# Nanobody substitutions against phycocyanin subunit alpha

Target, phycocyanin subunit alpha from Geminocystaceae: MKTRLSDNLKLDNLVNYYRKASTRLNAAKNLSEREHQLAVECSLFILQKFPEYEKKEQWKQVCIRDIQYFIRCITYCLVADSTEPIDNYLLNGLKELYQSLGLSFSCCISALEFLKKNNELVKSEAEEVTFYIDYLLKSLS

Starting nanobody: QVQLVESGGGLVQAEGSLRLSCLVSGDTFSDSQMGWYRQAPGKQREFVARILRDGSTLYADSVRGRFTISKDNSKKTLYLQMGSLQPEDTAVYYCRLAGDEGYWGQGTQVTVSS

Predicted structure:
Amino acid sequence: MKTRLSDNLKLDNLVNYYRKASTRLNAAKNLSEREHQLAVECSLFILQKFPEYEKKEQWKQVCIRDIQYFIRCITYCLVADSTEPIDNYLLNGLKELYQSLGLSFSCCISALEFLKKNNELVKSEAEEVTFYIDYLLKSLS
Amino acid sequence: QVQLVESGGGLVQAEGSLRLSCLVSGDTFSDSQMGWYRQAPGKQREFVARILRDGSTLYADSVRGRFTISKDNSKKTLYLQMGSLQPEDTAVYYCRLAGDEGYWGQGTQVTVSS
Repeated sequence: MKTRLSDNLKLDNLVNYYRKASTRLNAAKNLSEREHQLAVECSLFILQKFPEYEKKEQWKQVCIRDIQYFIRCITYCLVADSTEPIDNYLLNGLKELYQSLGLSFSCCISALEFLKKNNELVKSEAEEVTFYIDYLLKSLS
Repeated sequence: QVQLVESGGGLVQAEGSLRLSCLVSGDTFSDSQMGWYRQAPGKQREFVARILRDGSTLYADSVRGRFTISKDNSKKTLYLQMGSLQPEDTAVYYCRLAGDEGYWGQGTQVTVSS
């Protein structure tokens, strides 16, 4: 009964599709709600790792803003189910991004590693976020 | 089910010390990210200190050098040792356990008199 097998496979594929989409959109929602908190905590982590930046005027405000931009782009990727927001807005503007962060590549890498490991999302949601963070990390190395 | 119970708050004079405790009940503790947050009257809740996934610690600028976060896995307890307290530290202090929805304690009041 080819029709019954097709119906079962079709239903399983639809259920799995909705479950994955729901997880991805929940990750986007939860990440967006935590954007400022994570950016502040990430900036403190970076300052602990690179204490010389404490001497730069307004470094913390600039760092928080730029980390929020990272998080926003990841959120857009989650909503779009695509790396295109990263490709179009972050990677194409790498020079401006480095100038905005006032940073070396190592600080950008450290910020992304913090966000990957410490986003406080449940495992399934964190895995969705990790995909885009790893894409960024690979693109920067 | 997970519950967080803070204790150790109270009234203390400026330059004094307090130690807050957060007892975690339930099965989830050992690998969890935990932290302390505070909320002064009329202000938004703000970050104080956090133990990261790798066991390292992170502090807000306003408390670095004065506060120490630690945890004791055998007692399922998170601690915040607060020294050199100032009136600006007056707030309700909340324990947080990271997770699905996140878990918050009920809060413990710390009041620092000048």

The site spanned helical target residues from Asn30 to Lys60, together with Phe114, Lys117 and the loop from Asn118 to Val122. The nanobody, numbered sequentially along its chain, met it with CDR2, CDR3 and framework residues, including Tyr37 and Phe47 beside target Glu41.

All structures and binding changes were computed, and none was checked by experiment. Each step was compared with the reference, the best design up to that point.

## Step 1

Two CDR3 substitutions came together: arginine 96 to glutamine and glycine 99 to valine. Arg96 had formed a salt bridge with target Glu120 while lying near the like-charged Arg34. Gly99 had grazed both, along with target Val122.

The pair was predicted to be very harmful, and no reliable pose emerged. Losing the salt bridge or stiffening the loop could have been responsible.

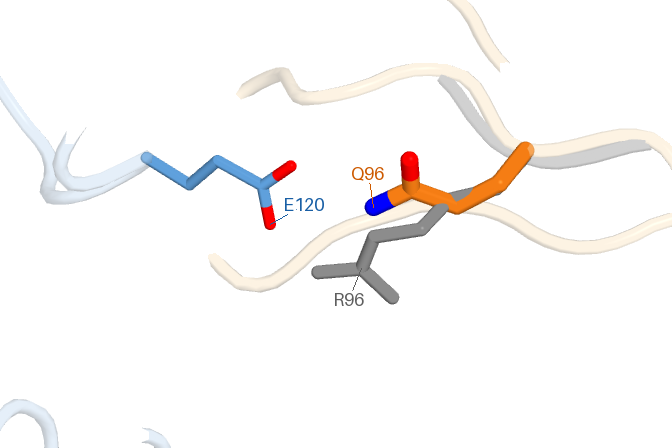
Arginine 96 to glutamine near target Glu120, overlaid on the reference pose, with the old side chain gray, the new one orange and target residues blue. Throughout, dashed lines are the polar contacts of just the one model drawn; the text follows the consensus of the predictions, so the two can differ.

## Step 2

In CDR2, the substitutions were leucine 52 to asparagine and threonine 57 to isoleucine. Leu52 had rested against target Phe45, Phe114 and Asn118, whereas Thr57 only brushed Gln48.

The prediction was strongly harmful, with no dependable binding pose. A polar amide may have suited the aromatic patch poorly, though Ile57 could also have contributed.

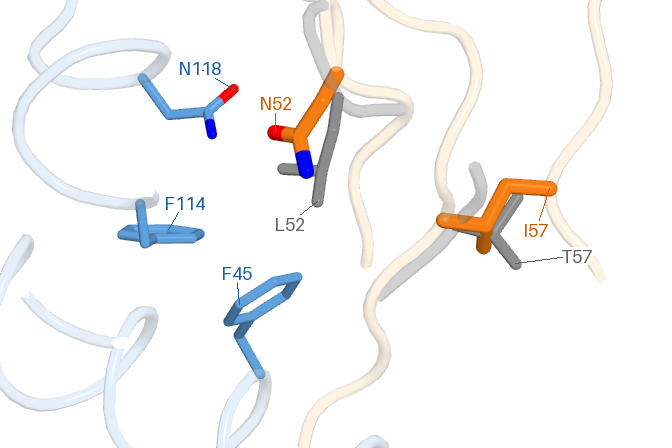
Leucine 52 to asparagine and threonine 57 to isoleucine, overlaid on the reference pose with target Phe45, Phe114 and Asn118.

## Step 3

This step combined glutamine 33 to tyrosine in CDR1 with arginine 96 to glutamate. Gln33 had lightly touched target Lys117 and Asn118, and Arg96 had paired with target Glu120.

Together they were predicted to be very harmful, leaving the placement uncertain. Glu96 would have faced an acid with another acid, but the bulky tyrosine was not tested separately.

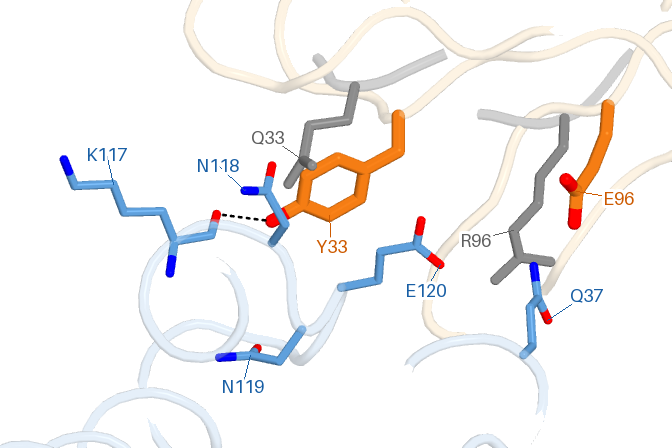
Glutamine 33 to tyrosine and arginine 96 to glutamate, with target Gln37 and Lys117 through Glu120.

## Step 4

Leucine 58 to phenylalanine in CDR2 accompanied arginine 96 to lysine. Leu58 had lain against target Glu41, Leu44, Phe45 and Phe114, while Arg96 held its salt bridge to target Glu120.

A large harmful effect was predicted, without a trustworthy pose. Lysine kept the positive charge, so the likelier causes were its different geometry or crowding by the new ring.

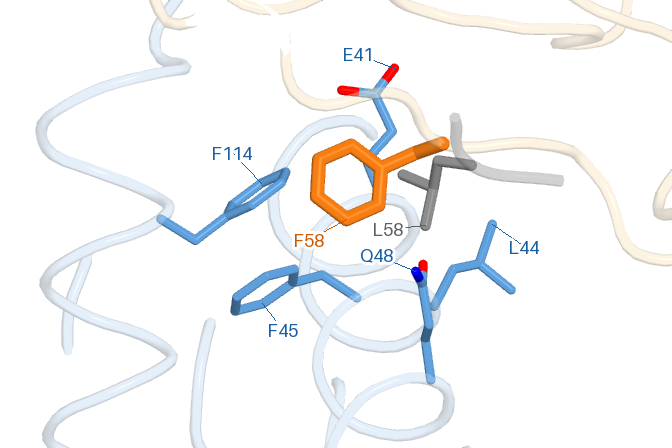
Leucine 58 to phenylalanine, with target Glu41, Leu44, Phe45, Gln48 and Phe114.

## Step 5

The substitutions were leucine 52 to tyrosine and glycine 99 to lysine. Leu52 had covered target Phe45, Phe114 and Asn118, and Gly99 had skirted Arg34, Glu120 and Val122.

This variant's changes were predicted to be highly harmful, and it found no convincing pose. Tyrosine may have fitted the leucine's space badly, or lysine may have been repelled by target Arg34.

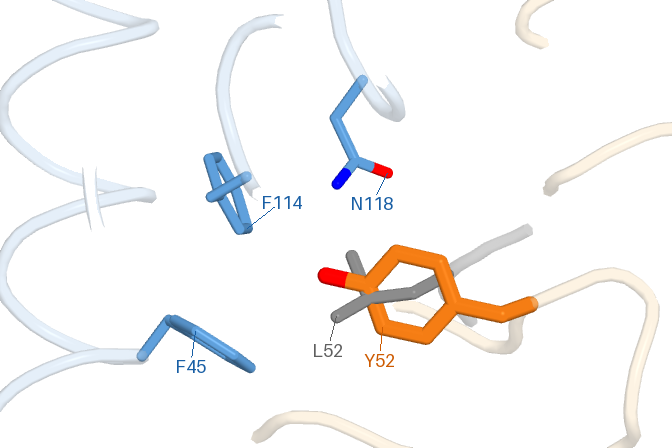
Leucine 52 to tyrosine, with target Phe45, Phe114 and Asn118.

## Step 6

Arginine 53 to isoleucine in CDR2 was paired with leucine 58 to methionine. Arg53 had hydrogen-bonded to the backbone of target Lys117, and through its own backbone to Asn118. Leu58 had occupied the patch around target Phe45.

The combination was predicted to be very harmful. With no reliable pose, the effect of branching at 53 could not be separated from that of a more flexible chain at 58.

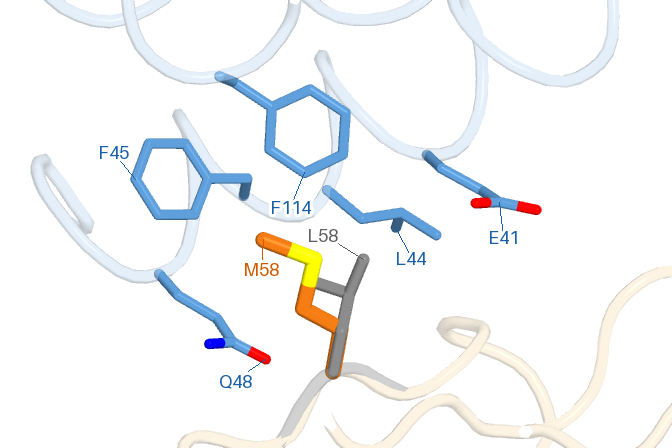
Leucine 58 to methionine, overlaid on the reference pose with target Glu41, Leu44, Phe45, Gln48 and Phe114.

## Step 7

Threonine 57 to serine was made alone. The threonine had made only glancing contact with target Gln48.

Removing its methyl group was predicted to be helpful, and Ser57 entered the reference. The serine still just brushed Gln48, while nanobody Gln33 gained packing against target Glu120. The local contacts did not explain the gain, although CDR2 may have settled differently.

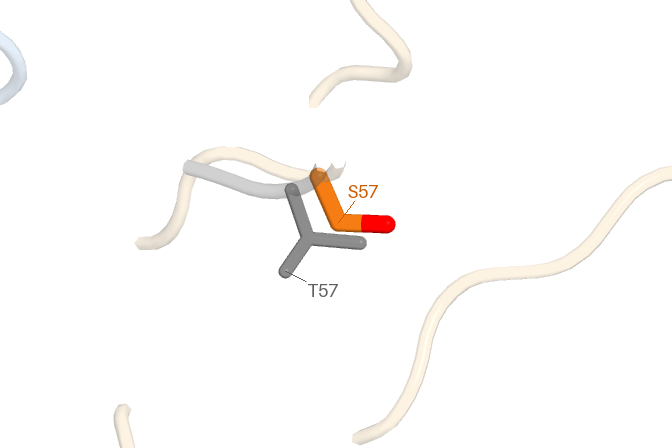
Threonine 57 to serine, with no target residue near enough to be drawn.

## Step 8

Both substitutions fell in CDR2: arginine 50 to isoleucine and tyrosine 59 to aspartate. Arg50 had formed salt bridges with target Glu41 and Glu120, packed against Asn118 and Glu120, and hydrogen-bonded to the Asn118 backbone. Tyr59 had grazed target Leu44 and Gln48.

The result was predicted to be severely harmful, with no credible pose. Leaving the target's glutamates without this positive partner was a plausible cause, though Asp59 also added negative charge.

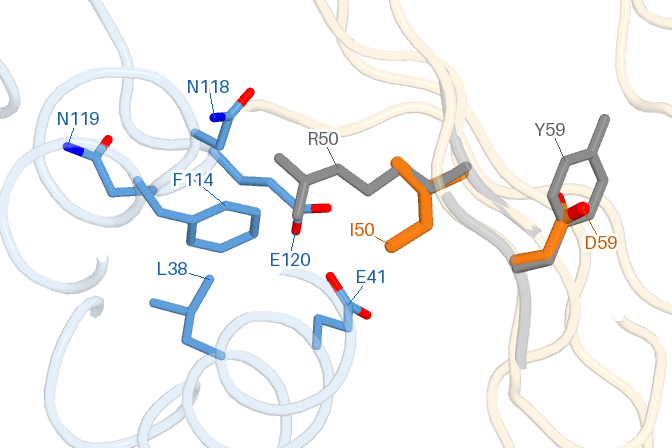
Arginine 50 to isoleucine and tyrosine 59 to aspartate, overlaid on the reference pose with target Leu38, Glu41, Phe114 and Asn118 through Glu120.

## Step 9

Leucine 58 to phenylalanine was tried by itself, replacing the side chain that lay against target Glu41, Leu44, Phe45 and Phe114.

It was predicted to be very harmful and gave no dependable pose. The patch apparently needed a particular shape as well as hydrophobicity. This substitution could have accounted for step 4, leaving the effect of Lys96 unknown.

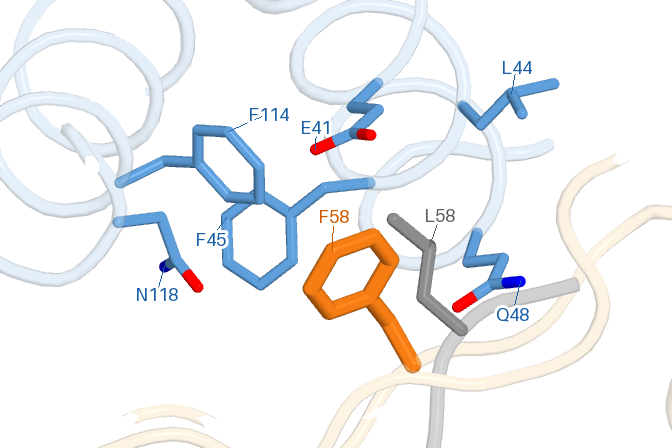
Leucine 58 to phenylalanine, with target Glu41, Leu44, Phe45, Gln48, Phe114 and Asn118.

## Step 10

Arginine 50 to aspartate came with aspartate 100 to asparagine in CDR3. Arg50 had bridged target Glu41 and Glu120. In the current reference, Asp100 touched target Val122, made a backbone hydrogen bond to Arg34 and sat near the like-charged Glu125.

The predicted effect was again very harmful, and the pose was unresolved. An acid between the target's glutamates probably outweighed any relief from neutralizing position 100.

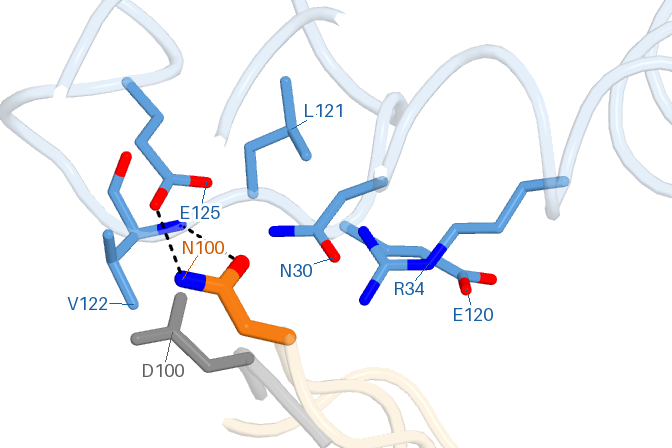
Aspartate 100 to asparagine, with target Asn30, Arg34, Glu120, Leu121, Val122 and Glu125.

## Step 11

This step joined leucine 52 to methionine with glycine 99 to isoleucine. Leu52 had contacted target Phe45, Phe114 and Asn118, and the Gly99 backbone had hydrogen-bonded to target Arg34.

The two were predicted to be strongly harmful, yielding no reliable placement. Methionine preserved hydrophobicity, so its shape or the added bulk at 99 may have been the difficulty.

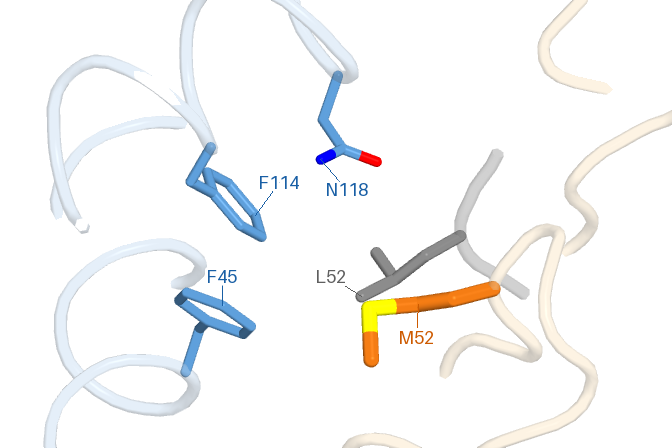
Leucine 52 to methionine, with target Phe45, Phe114 and Asn118.

## Step 12

Leucine 58 to isoleucine moved a branch point in the side chain touching target Glu41, Leu44, Phe45 and Phe114.

The substitution was predicted to be harmful, though less so than phenylalanine. Ile58 kept the other partners but exchanged target Leu44 for Gln48, and nanobody Asp100 gained a hydrogen bond to target Asn30. Trading a hydrophobic neighbor for a polar one likely made the fit poorer.

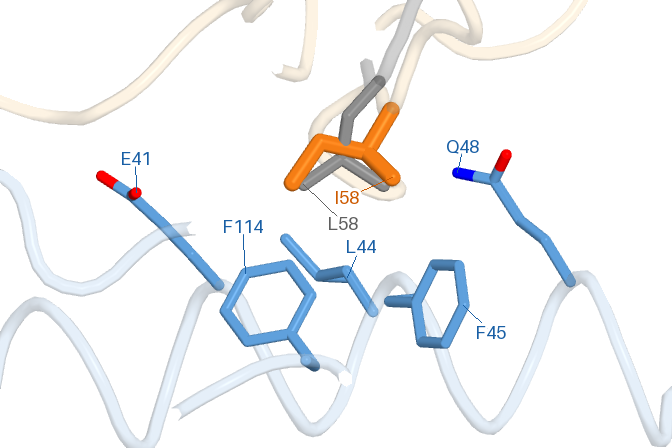
Leucine 58 to isoleucine, with target Glu41, Leu44, Phe45, Gln48 and Phe114.

## Step 13

The substitutions were arginine 53 to tryptophan and glycine 99 to serine. The old residues had made backbone hydrogen bonds to target Asn118 and Arg34, respectively.

A very harmful change was predicted. Trp53 lay against target Lys117 and Asn118 without the hydrogen bond, Ser99 made no lasting contact, and nanobody Asp100 no longer sat near target Glu125. The new packing seemingly failed to repay the lost backbone bonds.

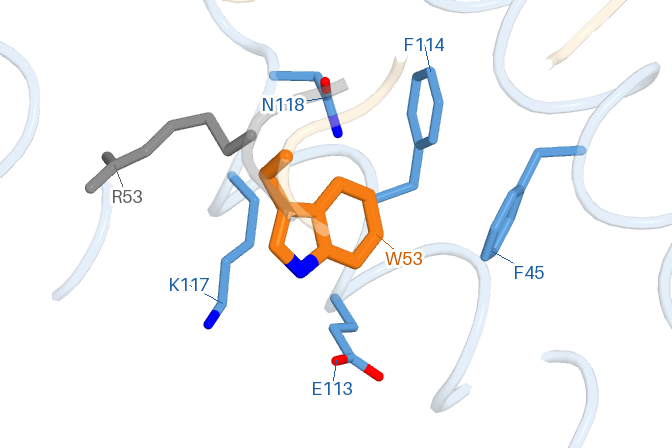
Arginine 53 to tryptophan, with target Phe45, Glu113, Phe114, Lys117 and Asn118.

## Step 14

In CDR3, aspartate 100 to histidine was combined with glutamate 101 to glycine. Asp100 had touched target Val122 and bonded through its backbone to Arg34, with Glu125 nearby. Glu101 had no consistent partner.

The pair was predicted to be helpful and joined Ser57 in the reference. His100 kept only the Val122 contact, and Gly101 grazed target Asn30. Nanobody Gln33 gained a hydrogen bond to the target Lys117 backbone, while Arg50 stopped packing against Asn118. Shedding negative charge near target Glu125 may have helped, but neither substitution was isolated.

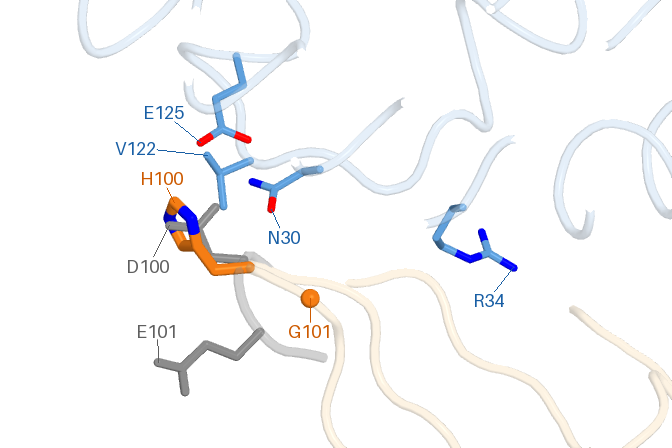
Aspartate 100 to histidine and glutamate 101 to glycine, with target Asn30, Arg34, Val122 and Glu125.

## Step 15

Arginine 53 to glutamate was made with alanine 98 to glycine in CDR3. Arg53 had packed against target Lys117 and hydrogen-bonded to its backbone, while its own backbone bonded to Asn118. Ala98 had rested on target Glu120.

This combination was predicted to be helpful and became the reference. Glu53 lost the bond to Lys117 but retained the packing and the Asn118 bond, and Gly98 only brushed Glu120. An acid may have suited the neighboring lysine, although no salt bridge appeared. Alternatively, glycine may have let CDR3 settle closer.

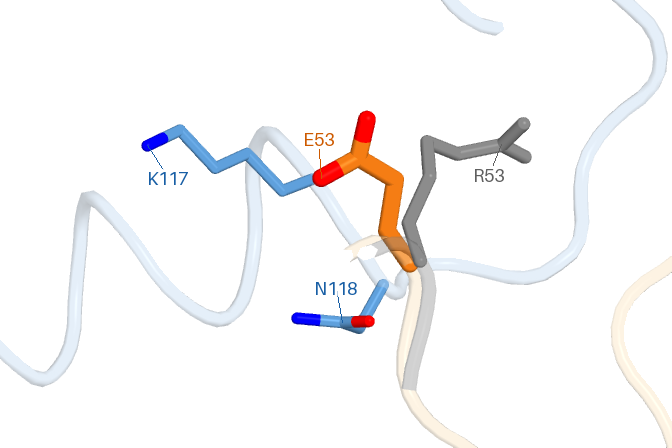
Arginine 53 to glutamate, with target Lys117 and Asn118.

## Step 16

Arginine 96 to glutamate was paired with glycine 101 to valine. Arg96 had packed against target Arg34 despite their shared charge and formed a salt bridge with Glu120. Gly101 had skimmed target Asn30.

The substitutions were predicted to be very harmful, and the reference stood. Glu96 sat near the like-charged Glu120, while Val101 packed against Asn30 and Arg34. Nanobody His100 lost target Val122, and framework Arg64 lost a salt bridge to target Glu54. Charge repulsion was a likely cause, possibly compounded by valine shifting the loop.

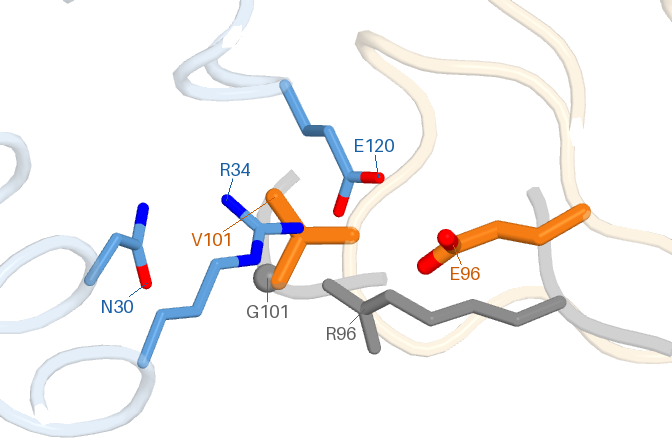
Arginine 96 to glutamate and glycine 101 to valine, with target Asn30, Arg34 and Glu120.

## The final design and the target's preferences

The best design came from step 15 and carried Glu53, Ser57, Gly98, His100 and Gly101. It had a confidently modelled interface and was predicted to be far better than the start.

Final nanobody: QVQLVESGGGLVQAEGSLRLSCLVSGDTFSDSQMGWYRQAPGKQREFVARILEDGSSLYADSVRGRFTISKDNSKKTLYLQMGSLQPEDTAVYYCRLGGHGGYWGQGTQVTVSS

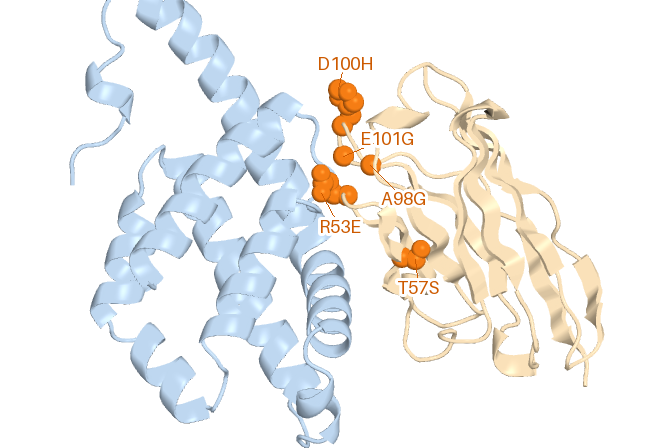
The final complex, with the target pale blue, the nanobody pale orange and side chains that differ from the start as orange spheres.

The predictions favored arginines at nanobody positions 50 and 96, facing target Glu41 and Glu120, and leucines at 52 and 58, covering target Phe45 and Phe114. The evidence was most direct for Leu58, since the others were only changed in pairs. In the nanobody framework, Tyr37 hydrogen-bonded to target Glu41, Phe47 packed against Glu41 and Leu44, and Asp61 and Arg64 paired with Lys60 and Glu54. These supporting residues were never varied.

Around that core, the predictions favored serine at 57, glutamate at 53 together with glycine at 98, and histidine at 100 together with glycine at 101. Nanobody Gln33 and Gly99 hydrogen-bonded to the backbones of target Lys117 and Glu120 in the final model, and every variant replacing either was predicted to be harmful. The changes to avoid, on these predictions, were acids at 50 or 96, reshaped side chains at 52 or 58, bulky hydrophobic residues at 53, and any side chain at 99.